# Designing a minibinder for a Thermotogota phosphoesterase

The target is a phosphoesterase from Thermotogota.

Target sequence: MWLVMADSHDNLENLEKAVRIAEERRASVIFHCGDIVSPFAARILAGFSGELYVVFGNNDGEVLGLKSILGDAIRKGPYEVVVSGKKVMLMHEPISFNRLKDLDYVFYGHTHEFDIFEEEKPFILNPGESCGYLSDNATCVLLDEETGEFELVEL

Starting binder: MKIKIEYEYDKEKGIIDVKTTADVDGIEMTVEEEAKVKNDKEADKYILEITDEVLDELLKEESDRLSKESIKQIPRLKVKLNNAIYNN

In silico complex, binder last:
């Protein structure tokens, strides 16, 4: 079970809810597709008990502060990682899709809109905005990484 | 989104020249390249590869100028192209 989120934009309350949901649902991993913004938000993410994978978004200007708190968990995208035997590419903007062969998942953010493409591999997911500032819904996604079954969660 | 593919294939010499132009949100990107190919299957694969390359370059160089709909649709098309290239 993975939690996938993006575009939290210093909505600390929603970010705390997402981390709490991840803990309660026994998610092994949180993926954050960028636009966290402040070190305060980063500290909330760093409190997650499982594995954390984060990419910088276009609004993540506090680079040194974010890197100091999140360490190796945050990187510049595209960020390719193998988690539970699945090949994942994590990006904020979907700006490099070279070598899509053998990827299982692509997670991206930036648009603040939920998007899912599961008809062919890789499974492409934008979890929507966790902040809820630009859309009617603040969201994240719970994903069964073995089956690809997902749940869109309102925050 | 409009994608224009122009190609010339000399089957006797095994040479194909491909020019693909994508026009997305008023942004135009063109890639033109020539290759040696052994047969029609390799020629078809190369045409798809050049098309995939122009879309990748568009995402890479112009993503901040693309609409939200294009940012959603281009990756889907690239997935389909990559699968067609490698799952023949």
């Amino acid at each position: 079970m993975w939690l996938v989120m993006a575009d939290s934009h210093d909505n600390l309350e929603n970010l705390e809810k997402a981390v709490r949901i991840a803990e309660e649902r026994r998610a092994s991993v949180i993926f954050h597709c960028g636009d966290i913004v402040s070190p305060f938000a980063a500290r909330i993410l760093a409190g997650f008990s499982g594995e954390l994978y984060v990419v910088f978004g276009n609004n993540d200007g506090e680079v040194l502060g974010l890197k100091s708190i999140l360490g190796d968990a945050i990187r510049k995208g595209p960020y390719e990682v193998v988690v539970s035997g699945k090949k994942v590419m994590l990006m904020h903007e979907p700006i490099s899709f070279n070598r899509l062969k053998d990827l299982d998942y692509v997670f991206y953010g930036h648009t603040h809109e939920f998007d899912i493409f599961e008809e062919e591999k890789p499974f492409i997911l934008n979890p929507g905005e966790s902040c809820g500032y630009l859309s009617d819904n603040a969201t994240c996604v719970l994903l069964d990484e073995e089956t690809g079954e997902f749940e869109l969660v309102e925050l | 989104m409009k994608i224009k593919i122009e190609y010339e294939y000399d089957k006797e010499k095994g040479i194909i020249d491909v020019k693909t132009t994508a026009d997305v949100d008023g942004i135009e990107m063109t890639v033109e390249e020539e290759a040696k190919v052994k047969n029609d299957k390799e020629a078809d694969k190369y045409i798809l590869e050049i098309t995939d390359e122009v879309l990748d370059e568009l995402l890479k160089e112009e993503s901040d100028r693309l609409s939200k709909e294009s940012i959603k649709q281009i990756p889907r098309l690239k997935v389909k192209l990559n699968n067609a290239i490698y799952n023949n």

Every structure and outcome here is computed rather than measured.

1. Q: Consider E53D/P75I in the binder. Does it raise, lower, or preserve predicted binding? A: Raises it, and both swaps enter the running best. Binder P75, on helix 2, lies against target P94 and F97. I75 keeps F97 and trades P94 for Y108 and I124, a greasy patch that plausibly suits isoleucine. Position 53, on helix 1, has no lasting target contact either way, though neither swap is tested alone.

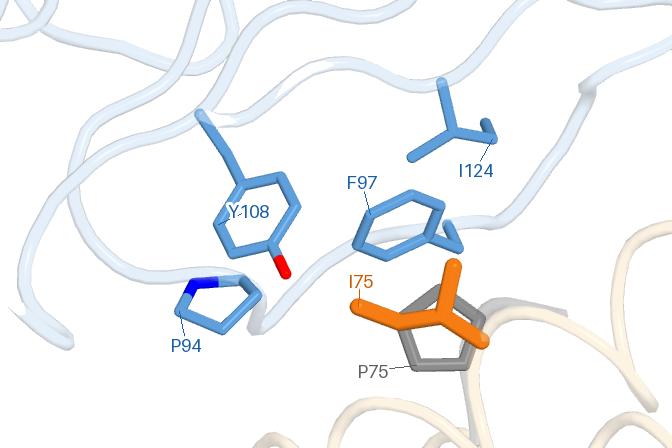
P75I beside target P94, F97, Y108 and I124, with the old side chain gray, the new one orange and target residues blue. In every panel, a dashed line is a polar contact in that particular model; some don't hold up in repeat predictions, and the text doesn't count them.

2. Q: Does Y86R favour predicted binding or disfavour it? A: Neither, it seems, so Y86 stays. The tyrosine rests against target K101, which arginine only grazes. Elsewhere, binder D53 gains a salt bridge to target R99 while binder D56 loses a hydrogen bond to target N98, so gains and losses may cancel.

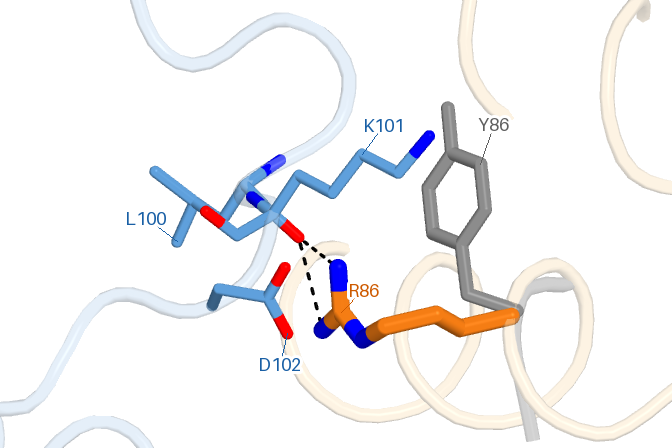
Y86R with target L100, K101 and D102.

3. Q: If we make E69A/V79A, do we lose predicted affinity? A: Yes, it falls sharply, and the complex can no longer be modelled reliably. Binder E69 sits near the like-charged target E113, so removing it looks harmless. V79 touches target F117 and I124, and alanine may be too small to replace it, but the pair leaves the cause open.

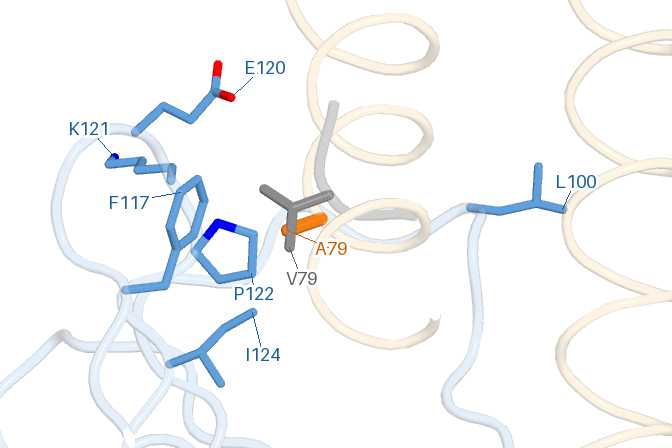
V79A with target L100, F117, P122 and I124.

4. Q: Any predicted binding benefit from V79S? A: None. It's a liability. Serine still meets target F117 but loses I124. A small polar side chain probably covers this hydrophobic surface less well than valine.

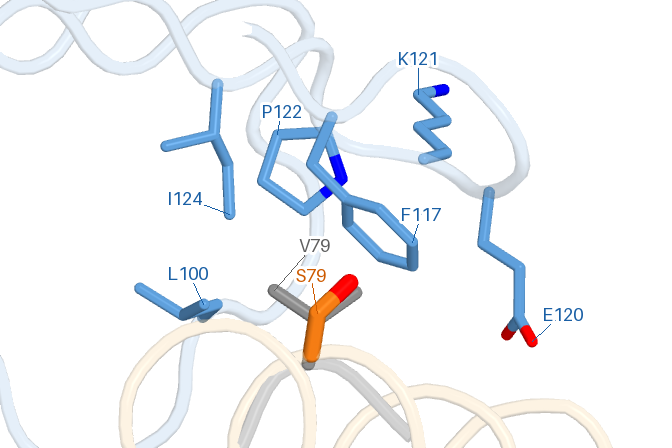
V79S with target L100, F117, P122 and I124.

5. Q: Can you tell me whether S63L/K68V damages the modelled interface? A: No, binding likely benefits, and both swaps join the running best. On helix 1, S63 only brushes target I95, whereas L63 reaches target E93, P94 and H110. On helix 2, V68 gives up lysine's hydrogen bond to the target T111 backbone but stays against T111 and E113. Leucine's added coverage may explain the gain, though the credit cannot be divided.

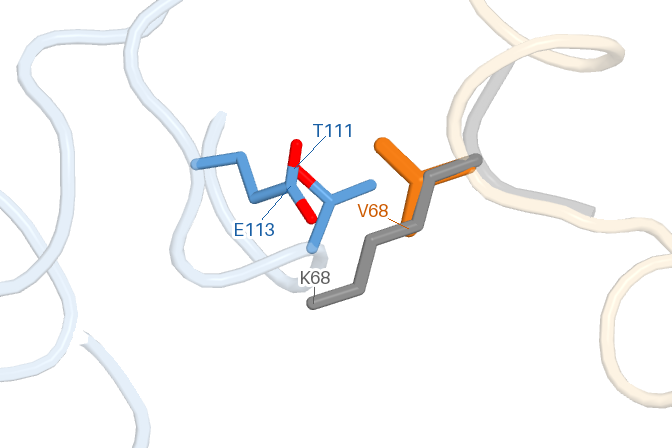
K68V with target T111 and E113.

6. Q: Consider K60M/I71Y. Does it raise, lower, or preserve predicted binding? A: Lowers it greatly. Position 60 is marginal to the interface with either residue. Y71 adds target P94 to isoleucine's contact with T111, but binder L63 loses P94 and binder V68 loses T111. The ring may be displacing its neighbours.

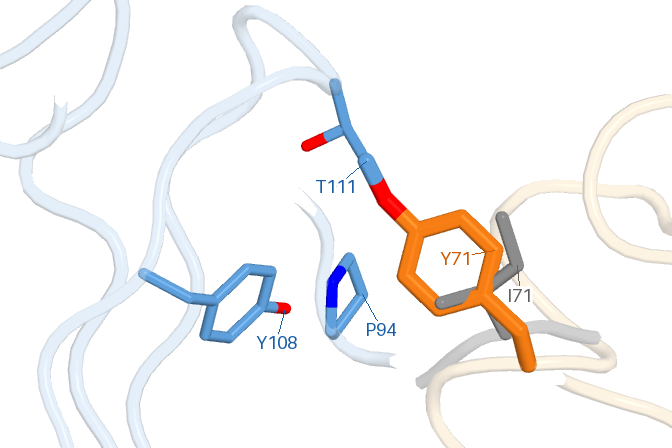
I71Y with target P94, Y108 and T111.

7. Q: Does V68R/K78E favour predicted binding or disfavour it? A: Strongly disfavours it, leaving no trustworthy model of the complex. The pair replaces a compact valine beside target T111 and E113 with a long side chain, and reverses the charge of the lysine lying on target F97. Either could be responsible.

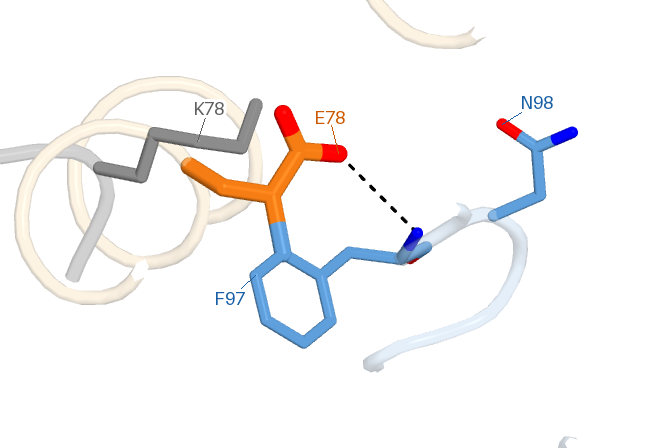
K78E with target F97 and N98.

8. Q: If we make V68Y/K72R, do we lose predicted affinity? A: Yes, affinity is expected to fall. Y68 touches target T111 and E113, just as valine does. R72 keeps lysine's salt bridge to target E113 and its contact with D115, but drops the hydrogen bond to the F114 backbone. That lost bond or tyrosine's bulk could be the cost.

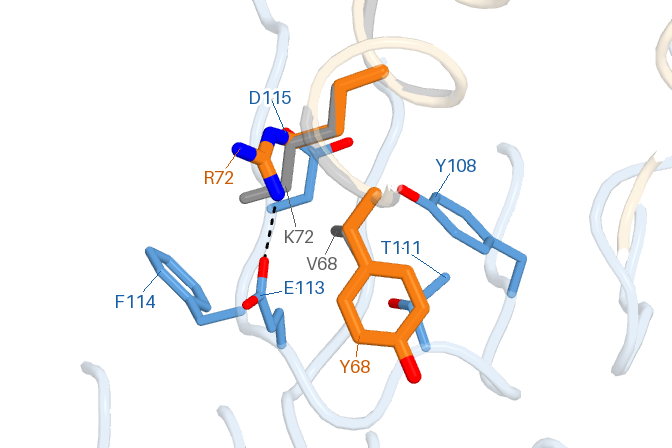
V68Y/K72R with target T111, E113, F114 and D115.

9. Q: Any predicted binding benefit from K72G/K78Y? A: None. It's a major liability, and the binder's placement becomes uncertain. Glycine removes the positive charge facing target E113 and D115, and tends to loosen helices. Tyrosine puts a ring where K78 meets target F97. The two effects cannot be separated here.

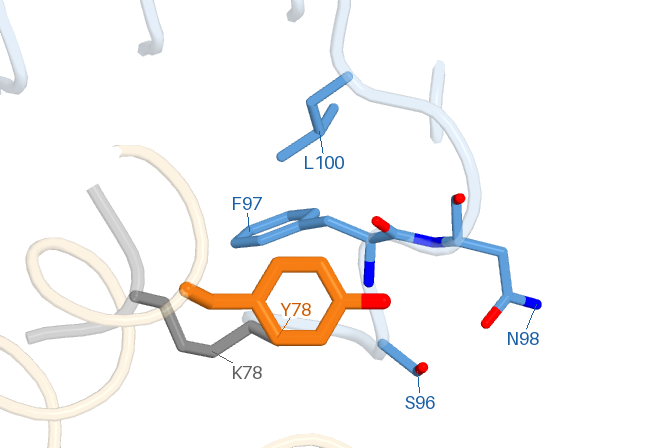
K78Y with target S96, F97, N98 and L100.

10. Q: Can you tell me whether L59W damages the modelled interface? A: Yes, binding likely suffers. L59, on helix 1, touches target I95. Tryptophan keeps that, adds P94 and F97, and hydrogen-bonds to the P94 backbone. These richer contacts don't explain the decline.

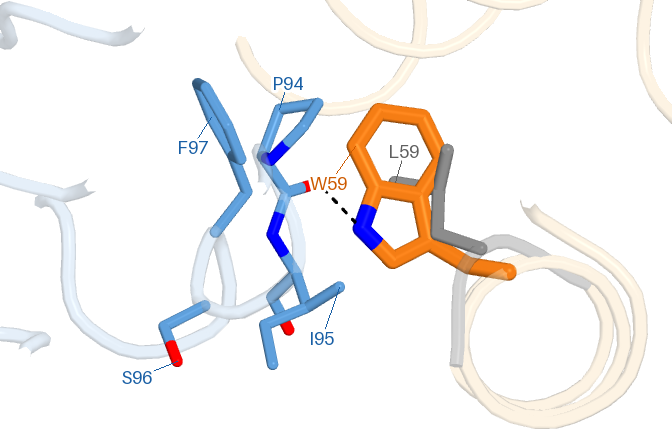
L59W with target P94, I95 and F97.

11. Q: Consider I71M/I75Y. Does it raise, lower, or preserve predicted binding? A: Lowers it by a wide margin. M71 leaves target T111 for P94 and Y108. Y75 keeps target F97 and I124 and hydrogen-bonds to the P94 backbone, but loses Y108. Further along, binder N82 parts from target L100, hinting that the new side chains unseat helix 2.

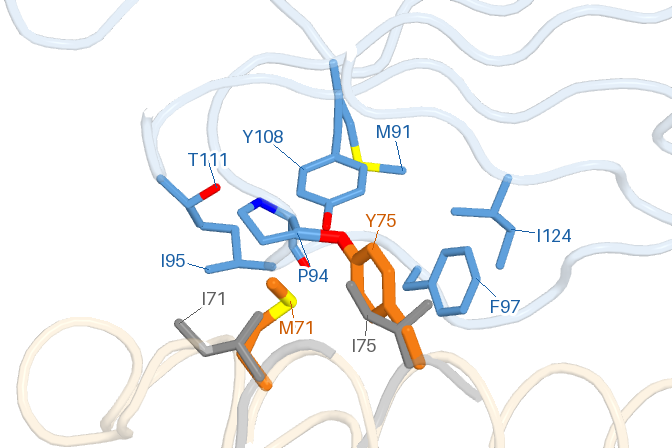
I71M/I75Y with target P94, F97, Y108, T111 and I124.

12. Q: Does V79Y favour predicted binding or disfavour it? A: Disfavours it heavily. Tyrosine keeps target F117, exchanges I124 for L100 and P122, and hydrogen-bonds to E120 and the K121 backbone. Binder N83 loses its bonds to those same partners, so the ring seems to take them over. With the smaller serine also faring worse, valine looks well sized for this spot.

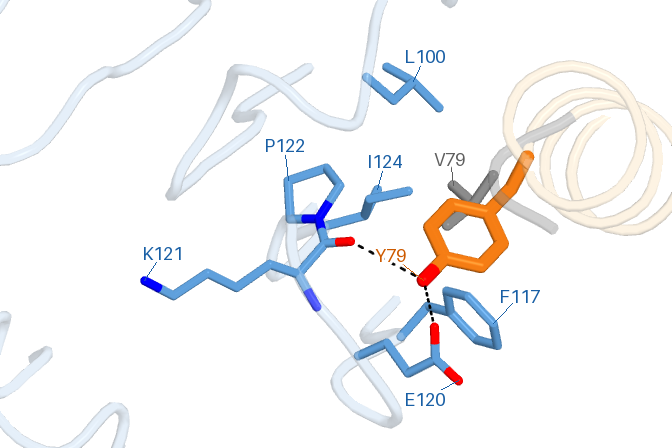
V79Y with target L100, F117, E120, K121, P122 and I124.

13. Q: If we make N82Q, do we lose predicted affinity? A: No, we are predicted to gain it, and Q82 joins the running best. N82, late in helix 2, rests against target L100. Glutamine keeps that contact, adds N98, and hydrogen-bonds to the backbone of F97 and L100. Its extra methylene probably brings the amide within reach of this loop. Meanwhile, binder K60 replaces L59 against target I95.

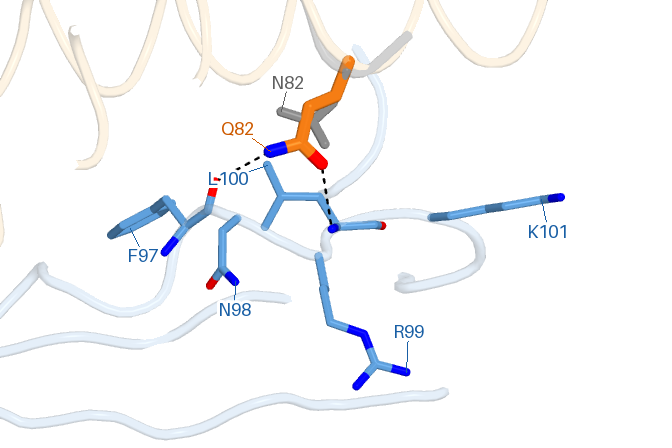
N82Q with target F97, N98 and L100.

14. Q: Any predicted binding benefit from K72R/Y86W? A: No benefit, no harm, and the running best is unchanged. R72 keeps the bonds to target E113 and the F114 backbone and adds a salt bridge to D115. W86 lies against target K101 as tyrosine does. Arginine seems tolerable here, which casts suspicion on V68Y in trial 8 without proving it.

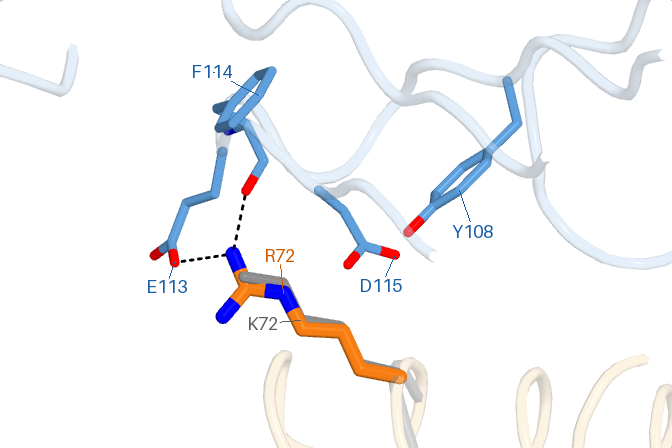
K72R with target E113, F114 and D115.

15. Q: Can you tell me whether K60M/K78R damages the modelled interface? A: Yes, binding likely suffers. R78 reproduces lysine's contact with target F97 and its hydrogen bond to that residue's backbone. M60 only skims target I95, where K60 sits firmly. That weakened contact may matter, but K60M is never tested alone.

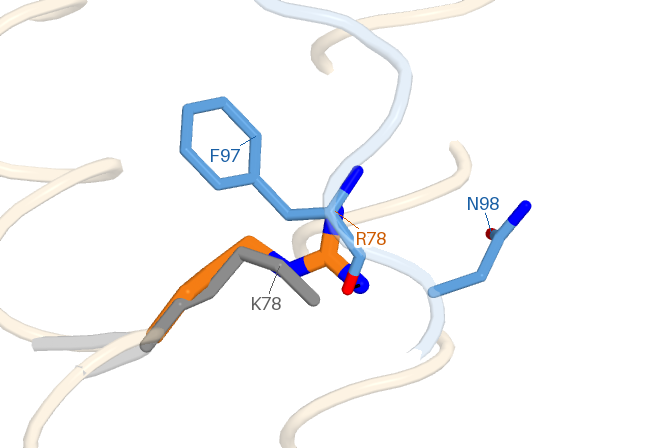
K78R with target F97 and N98.

16. Q: Consider N83F. Does it raise, lower, or preserve predicted binding? A: Lowers it steeply. Binder N83 hydrogen-bonds to target E120 and the K121 backbone. Phenylalanine leans on E120 but can make neither bond, and binder K78 also loses its bond to target F97. This polar loop seems to prefer a small hydrogen-bonding partner.

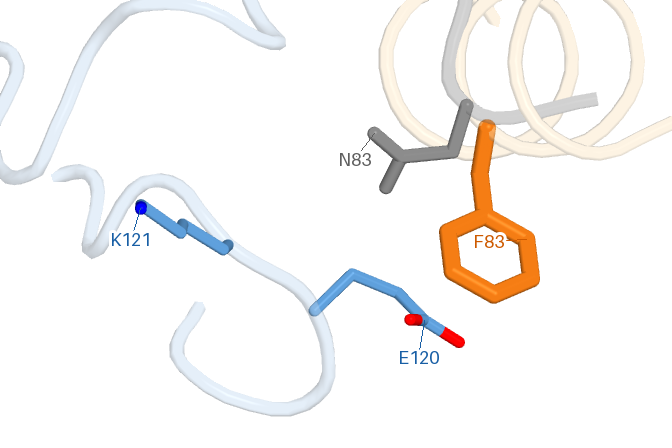
N83F with target E120 and K121.

17. Q: Does I75M/N83W favour predicted binding or disfavour it? A: Disfavours it severely. M75 keeps isoleucine's partners and adds target P94. W83 touches target K101 and K121 and retains the K121 backbone bond, but loses the bond to E120. Binder V79 also slips off target I124. Given N83F, the bulky ring is the likelier cause, though methionine may contribute.

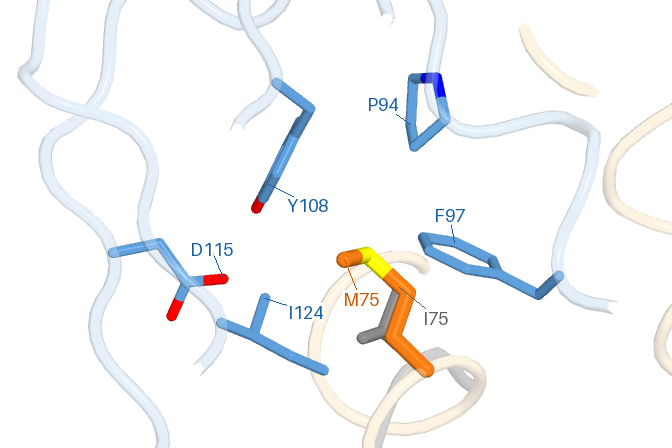
I75M with target P94, F97, Y108 and I124.

The best design overall comes from trial 13 and carries E53D/S63L/K68V/P75I/N82Q. It is predicted to bind far better than the starting binder, with a confidently modelled interface.

Final binder: MKIKIEYEYDKEKGIIDVKTTADVDGIEMTVEEEAKVKNDKEADKYILEITDDVLDELLKEELDRLSVESIKQIIRLKVKLQNAIYNN

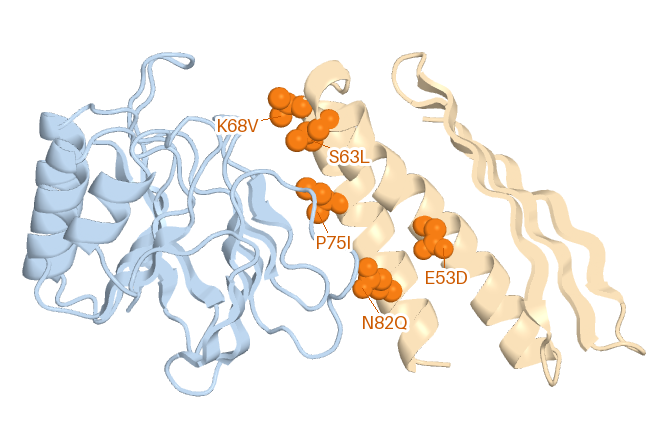
The final complex, with the target pale blue, the binder pale orange and side chains that differ from the start as orange spheres.

So what does this target want? The predictions favour an interface carried by helix 2, centred on branched hydrophobic side chains: binder I75 against target F97, Y108 and I124, and binder V79 against target L100, F117 and I124. Nearby, binder L63, V68 and I71 cover the target loops around P94 and T111, and binder K60 meets target I95.

Around that centre, they favour well-placed polar groups. Positive charges at binder 72 and 76 pair with target E113 and D115, although position 76 is never varied. Binder K78 and Q82 hydrogen-bond to the target's F97–L100 backbone, and binder N83 to target E120 and K121. Binder 86, beside target K101, appears forgiving.

The predictions disfavour serine or tyrosine at binder 79, tryptophan at 59 and aromatic rings at 83. On the weaker evidence of paired swaps, they also disfavour tyrosine at 68, 71 or 75, glycine at 72, and replacing K60 or K78. A bigger side chain can touch more of this target and still fare worse, especially when its neighbours lose their contacts.